User: The target is the DUF1285 domain-containing protein from Leptonema illini, and the binder is a nanobody.
Target sequence: MSLETITDIHVDERGQWWNATERLIHEGILFFFKSNLYRAADGRFFIRSEFGDRTETGWLRAVRGFPIFADRTLVEPERGVVRLVLDNGLILERRGEQLSVGDADLVWTDLLPSELHPALGERSVPVRLRPGAMSSLAAFLEEDGEHWALNLGGEKQTLAEKIPDFTSDPGR
Starting nanobody, the first current lead, numbered sequentially along the chain: EVQLQASGGGLVQAGGSLRLSCAASRSISTMLSAGWYRQAPGKQRELVASIFSNGSTYYPDSVKGRFAISRDNAENTVYLQMNSLKPEDTAVYYCNTVNMNLNEFWGQGTQVTVSS

Predicted starting complex, target first:
């Protein structure tokens, strides 16, 4: 049995989570929401969870900023990759070409549907690197003409230039 | 409204184990989450373990690998198994639940004291 609701949950421009006017600060609940966050083909975000013998889908009202962050970066130069430790419990492996630079030189990546639940989610969820994650990465970043590149073990990997796509409140 | 009653605290030597119990007045299988928090004197309350409606769990690094949360839906009880206890685990431990509307319900605390 499946139940769908439109919740009052939203993510603001700074990536803070809210239930209506109340800031969500509970570490466990935030982890659960971020661990069960998906994006539908139409671009809207939802949380999917199981309650006994039923499945519930809670649609977020709006996502105006990054809903998920990488807290740490572990650079593995000999393998030519970086590993991103996310605040949803996942660890992603990325090459520089899989990282994107947005406005104000923020760095982000797509959490792919294949890295989520294979039967859920049809679009990627954007993930921003927090300052702490950027600190570990910064030693390997170089300007390469008009672009940024990671230099991992002598291999240059050019970052993409891509603006993240969020949803806005469509009004009422 | 859910009434919660935590028990199982006590004095234990470092390296020892304790199992905390939290009995709920009604079904916990329909809650979004159940969890354990702790508060040492002079410190802020911190999350120790969560178990969610889908059976998944969360632990902060300070207790990961040493503590295990579980639930018994038939008994409406949430457990915290604490192993390899350290003096730094000394605190009052509280259980809570969060329903689908994100309302929190808290039990009274149980004291855990780990002696060196």
């Amino acid at each position: 049995m499946s139940l769908e609701t439109i919740t009052d949950i939203h993510v603001d421009e700074r990536g803070q989570w809210w239930n209506a006017t109340e800031r969500l600060i509970h570490e466990g609940i935030l982890f659960f929401f971020k661990s069960n966050l998906y994006r539908a083909a139409d671009g809207r975000f939802f949380i999917r969870s199981e309650f006994g013998d039923r499945t519930e889908t809670g649609w977020l009202r709006a996502v105006r900023g990054f809903p998920i962050f990488a807290d740490r970066t572990l650079v593995e130069p000999e393998r030519g990759v970086v590993r991103l430790v996310l605040d949803n419990g996942l660890i992603l492996e990325r090459r520089g070409e899989q990282l994107s630079v947005g406005d104000a030189d923020l760095v982000w990546t797509d959490l792919l549907p294949s890295e989520l639940h294979p039967a859920l989610g049809e679009r990627s969820v954007p993930v921003r690197l927090r300052p702490g994650a950027m600190s570990s990465l910064a030693a390997f970043l170089e300007e390469d003409g008009e672009h940024w590149a990671l230099n991992l073990g002598g291999e240059k990997q050019t970052l993409a230039e891509k603006i993240p796509d969020f949803t806005s409140d469509p009004g009422r | 409204e859910v009434q919660l009653q935590a028990s199982g605290g006590g004095l234990v030597q470092a390296g020892g184990s304790l199992r905390l119990s939290c009995a709920a007045s009604r079904s916990i299988s329909t809650m979004l989450s159940a969890g354990w928090y702790r508060q040492a004197p002079g410190k802020q309350r911190e999350l120790v373990a969560s178990i969610f409606s889908n059976g998944s769990t969360y632990y902060p690094d300070s207790v990961k690998g040493r503590f295990a949360i579980s639930r018994d839906n038939a008994e409406n009880t949430v457990y915290l198994q604490m192993n390899s206890l350290k003096p730094e685990d000394t605190a009052v431990y509280y259980c809570n639940t969060v329903n689908m509307n994100l309302n929190e319900f808290w039990g009274q605390g149980t004291q855990v004291t780990v002696s060196s």
The structures are computed models, and every effect on binding discussed here comes from a computed judgement of the interface, not from an experiment. In the first mutant, the substitution is L to N at position 102, in CDR3. What does it do?

Reply: It is predicted to impair binding, so the starting design remains the current lead. There, the binder's L102 packs against N19, L24 and F33 of the target. N102 has no reliably predicted placement, so none of those contacts can be counted on. A likely reason is polarity: asparagine's amide is a poorer partner than leucine for the greasy side chains of L24 and F33.

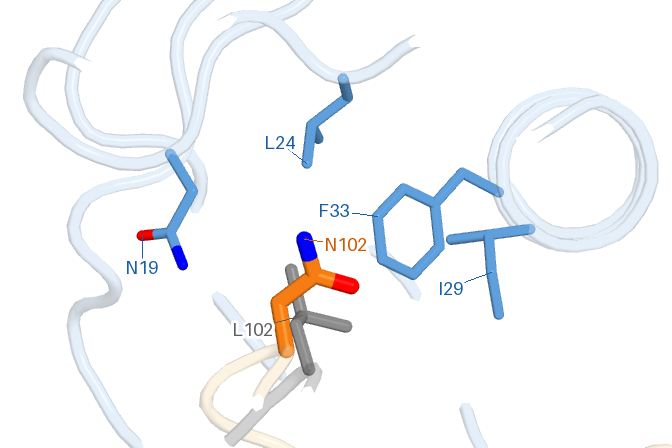
L to N at position 102, with the old side chain gray, the new one orange and target residues N19, L24, I29 and F33 blue. In every panel, a dashed line is a polar contact in that particular model; the description keeps to bonds found in a majority of the models.

User: Next, CDR2. What happens with the substitution Y to S at position 58?

Reply: Predicted affinity decreases, and Y58 stays. In the current lead, this tyrosine hydrogen-bonds to the target's E27 and packs against E27 and F31. The model gives S58 no dependable position. Serine can still form hydrogen bonds, but it is small and has no aromatic ring, so the probable cost is the broad surface that tyrosine lays against F31.

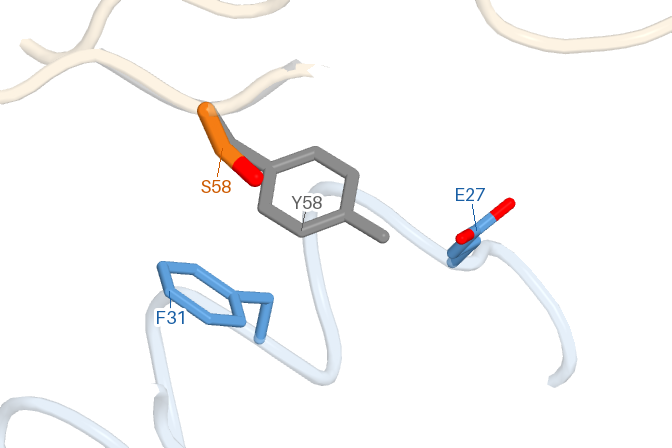
Y to S at position 58, laid onto the earlier design's pose, beside target residues E27 and F31.

User: Staying in CDR2, what about S to K at position 50?

Reply: This mutant scores below the current lead, which is therefore unchanged. S50 makes only marginal contact with the target's G28, so there is little to lose directly. The new lysine is long and positively charged, and its placement is uncertain. Its bulk may be hard to accommodate, but the contacts alone do not explain the result.

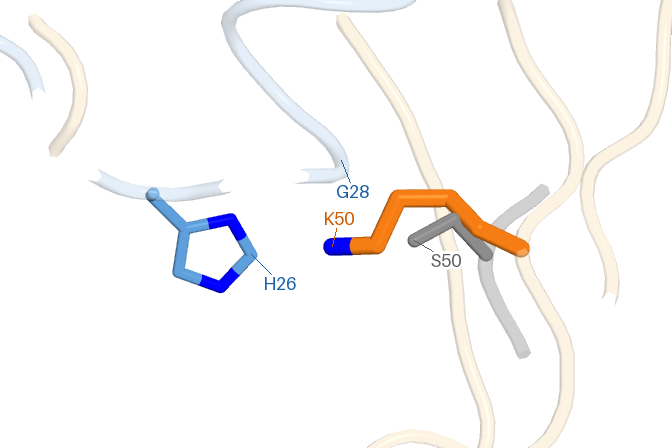
S to K at position 50, near target residues H26 and G28.

User: Position 52 is also in CDR2. How does the substitution F to W fare there?

Reply: It is expected to reduce affinity, so F52 is kept. The phenylalanine packs against G28 and F32 of the target. W52 is also aromatic and nonpolar, yet the model cannot place it with confidence. Since the chemical character is similar, the larger size of tryptophan is the likelier problem.

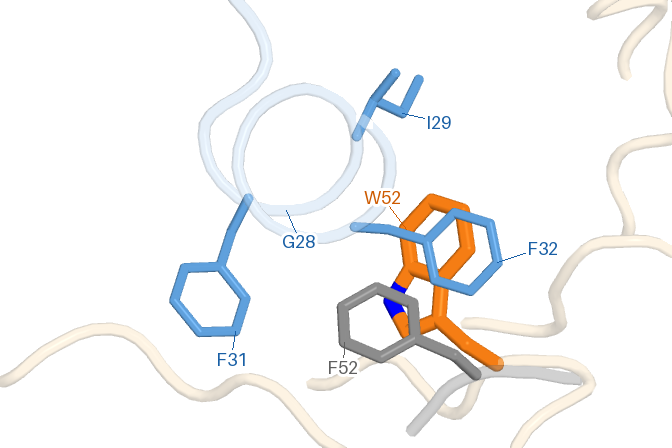
F to W at position 52, with target residues G28, I29, F31 and F32.

User: And a smaller nonpolar side chain at the same place, F to L at position 52?

Reply: That is predicted to destabilize the complex, and the current lead still carries F52. Leucine remains hydrophobic, but its position over G28 and F32 is not resolved with any certainty. It lacks an aromatic ring, which may matter beside the target's F32. Hydrophobicity alone does not seem to be enough here.

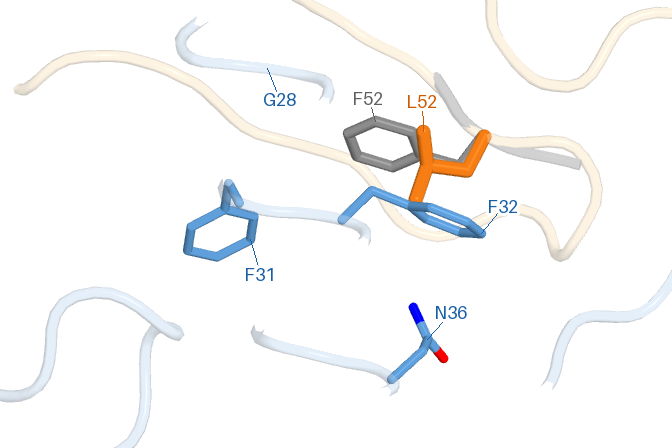
F to L at position 52, laid onto the earlier design's pose, with target residues G28, F31, F32 and N36.

User: What if position 52 becomes smaller and more polar, F to T?

Reply: Binding is again predicted to suffer, and F52 is retained. The packing of phenylalanine on G28 and F32 gives way to a threonine whose location the model leaves open. Threonine offers less nonpolar surface and brings a hydroxyl, a plausible disadvantage against F32.

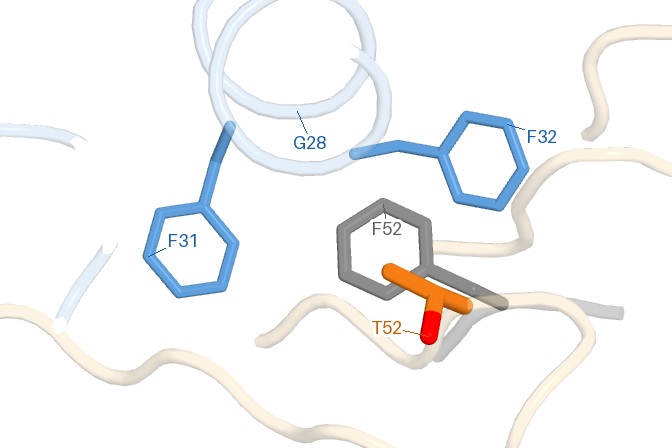
F to T at position 52, near target residues G28, F31 and F32.

User: Back in CDR3, what is the effect of L to F at position 102?

Reply: The mutant scores below the current lead, so L102 remains. Leucine's contacts with N19, L24 and F33 are replaced by a phenylalanine with no trustworthy placement. Phenylalanine is nonpolar too, so polarity cannot be the whole story at this position. Its larger, flat ring may simply suit the space less well than leucine.

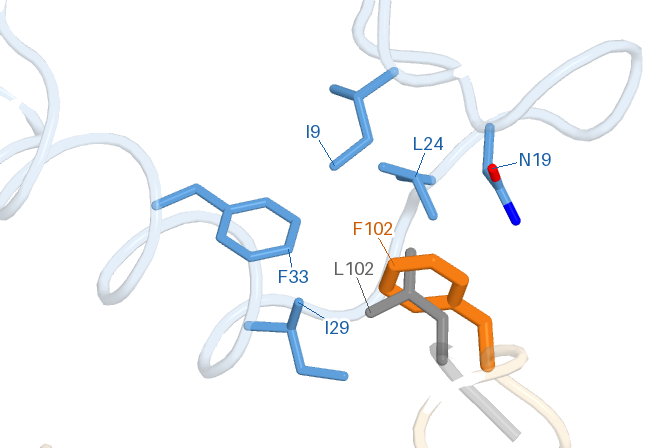
L to F at position 102, with target residues I9, N19, L24, I29 and F33.

User: At position 58, the target's E27 is negatively charged. How does Y to R do?

Reply: Predicted affinity decreases here as well, leaving Y58 in place. The opposite charges of arginine and E27 might look like a good match, but the model does not settle on a position for R58. Tyrosine already combines a hydrogen bond to E27 with packing on E27 and F31. A possible attraction to the acid apparently does not make up for losing the aromatic ring.

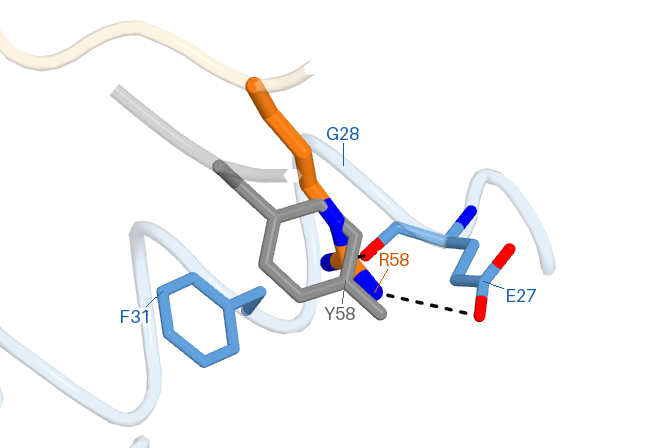
Y to R at position 58, facing target residues E27, G28 and F31.

User: Would a ring with a hydroxyl behave differently at position 102? The substitution is L to Y.

Reply: It is expected to reduce affinity, and the current lead keeps L102. Y102 has no clear predicted resting place near N19, L24 and F33, the residues leucine packs against. Tyrosine is both bulkier and more polar than leucine, and either property could count against it.

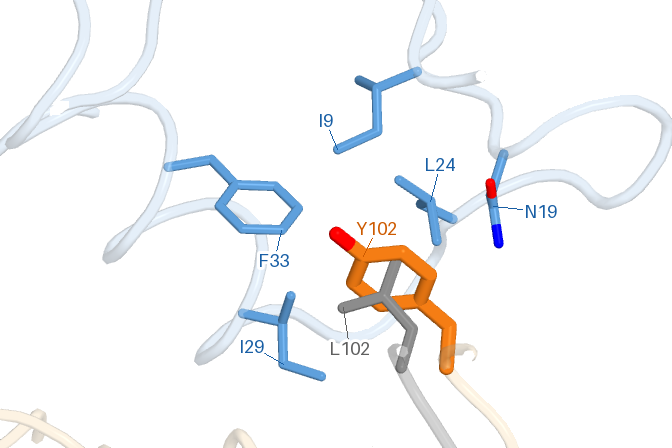
L to Y at position 102, with target residues I9, N19, L24, I29 and F33.

User: Now S to Q at position 53, in CDR2. What follows?

Reply: This one is predicted to impair binding, so S53 stays. Its side chain hydrogen-bonds to the backbone of the target's E50, and the residue packs against F51. Q53 could also form hydrogen bonds, but the model does not show where it would sit. Its longer, more flexible side chain may be harder to fit than compact serine.

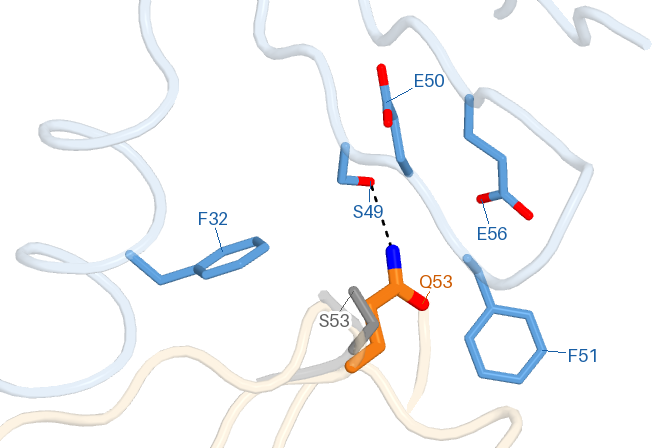
S to Q at position 53, with target residues F32, S49, E50, F51 and E56.

User: And S to P at position 53, which removes the hydroxyl altogether?

Reply: It is predicted to improve binding, and P53 becomes part of the current lead. The hydrogen bond to E50 disappears, while packing on F51 is kept and packing on F32 is added. Elsewhere, the binder's L102 loses its contact with F33. Proline's compact, nonpolar surface plausibly suits the two phenylalanines, and the gain suggests that the lost hydrogen bond was not essential.

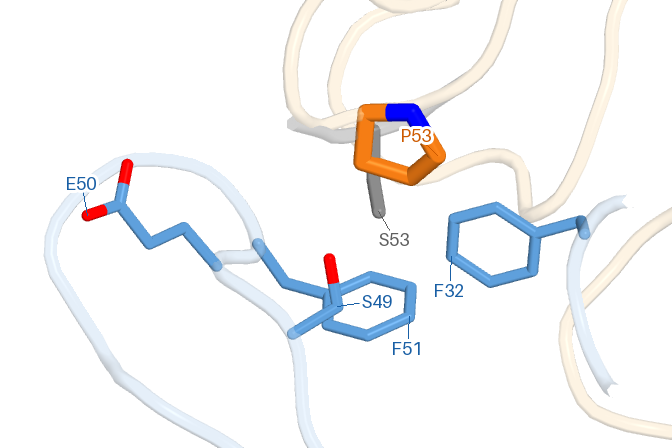
S to P at position 53, beside target residues F32, S49, E50 and F51.

User: With P53 in place, what does L to K at position 102 do?

Reply: It is predicted to destabilize the complex severely, so the current lead keeps P53 and L102. Leucine now packs against N19 and L24, and K102 has no firm position in their place. Putting a positive charge where a nonpolar side chain met L24 is a likely liability.

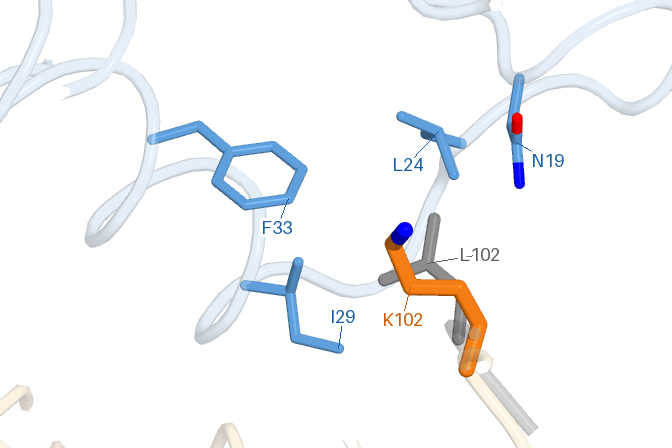
L to K at position 102, near target residues N19, L24, I29 and F33.

User: Turning to CDR1, how does S to Y at position 33 score?

Reply: It scores below the current lead and is not carried forward. The small S33 packs against the target's I29, whereas Y33 cannot be located with confidence. Tyrosine adds considerable bulk, which may not fit in a spot that serine fills.

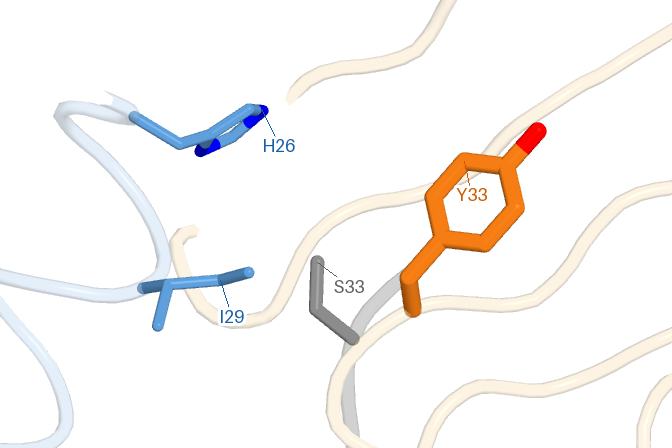
S to Y at position 33, with target residues H26 and I29.

User: In CDR2, what about S to Q at position 56?

Reply: It is predicted to enhance binding by a large margin, and Q56 joins P53 in the current lead. S56 only grazes F32 of the target. Q56 instead forms hydrogen bonds to S35 and N36. Glutamine's longer, polar side chain probably reaches these polar residues where serine could not.

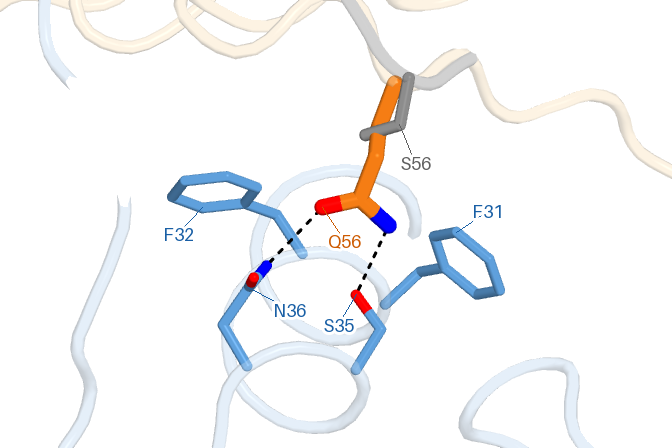
S to Q at position 56, with target residues F31, F32, S35 and N36.

User: With both P53 and Q56 present, what happens with Y to H at position 58?

Reply: Predicted affinity decreases, so Y58 stays alongside them. In this lead, Y58 packs against E27, G28 and F31 and hydrogen-bonds to E27. H58 keeps only the packing on F31. Other binder residues do gain contacts: S33 packs on I29, V98 packs on H26, and N96 hydrogen-bonds to H26. These gains evidently do not compensate, perhaps because histidine's smaller ring covers less of the target.

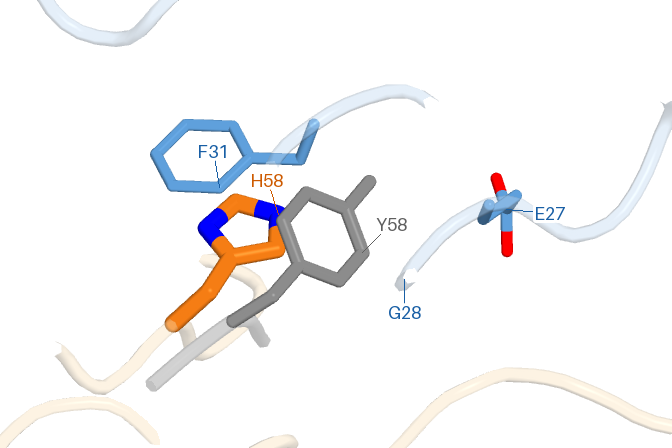
Y to H at position 58, with target residues E27, G28 and F31.

User: And a larger ring there, Y to W at position 58?

Reply: It is predicted to stabilize the complex, and W58 enters the current lead. The hydrogen bond to E27 is lost, but packing on E27, G28 and F31 is all retained. The binder's framework residue L47 also gives up its contact with E27. Tryptophan's large aromatic surface is the likely benefit, outweighing the hydrogen bond in the prediction.

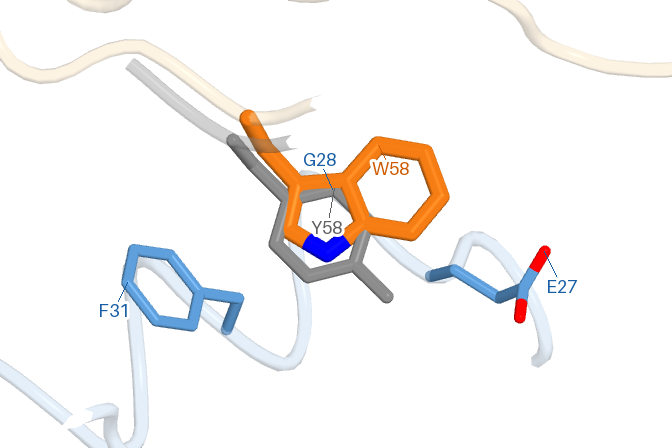
Y to W at position 58, beside target residues E27, G28 and F31.

User: Which design is best overall, and what does it teach about this target?

Reply: The best is the last lead, which combines P53, Q56 and W58 and is predicted to bind far better than the starting design.
Final nanobody sequence: EVQLQASGGGLVQAGGSLRLSCAASRSISTMLSAGWYRQAPGKQRELVASIFPNGQTWYPDSVKGRFAISRDNAENTVYLQMNSLKPEDTAVYYCNTVNMNLNEFWGQGTQVTVSS

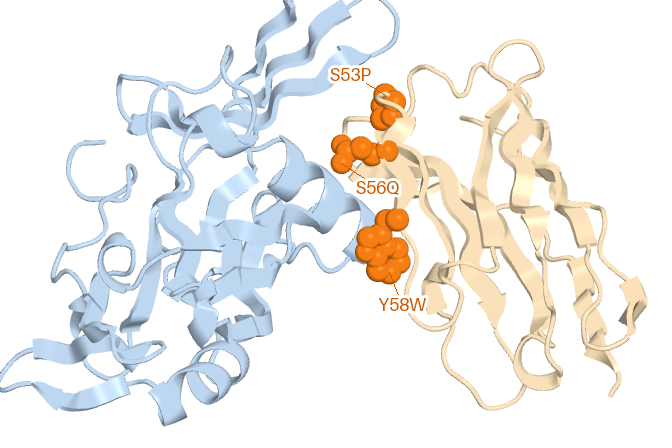
The whole final complex, with the target pale blue, the binder pale orange and the side chains that differ from the start shown as orange spheres.

The predictions favor a binder that covers this target's exposed nonpolar patch and also reaches the polar residues at its edge. Position 58 wants a large aromatic side chain over E27, G28 and F31: W surpasses Y, while S, R and H all fall short. Position 52 favors F, which in the final model packs against G28, I29 and F32; W, L and T each score lower.

Position 53 favors compact, nonpolar P against F32 and F51, rather than long, polar Q. Position 56 rewards Q, whose hydrogen bonds to S35 and N36 accompany the large predicted gain. At position 102, L is the safest choice: N, F, Y and K all do worse, K by a large margin. Its final contact is with N19 alone, so the contacts only partly explain that preference.

The predictions also advise against K at position 50 and Y at position 33, where small serines do better. In the final model, L32 packs on I29, F32 and F33, V98 on I29, and M100 on F51. None of these three was varied, so their importance is inferred from contacts only. A hydrogen bond is worth adding where it reaches a polar partner, but at positions 53 and 58 better packing appears to be worth more than the bond it replaces.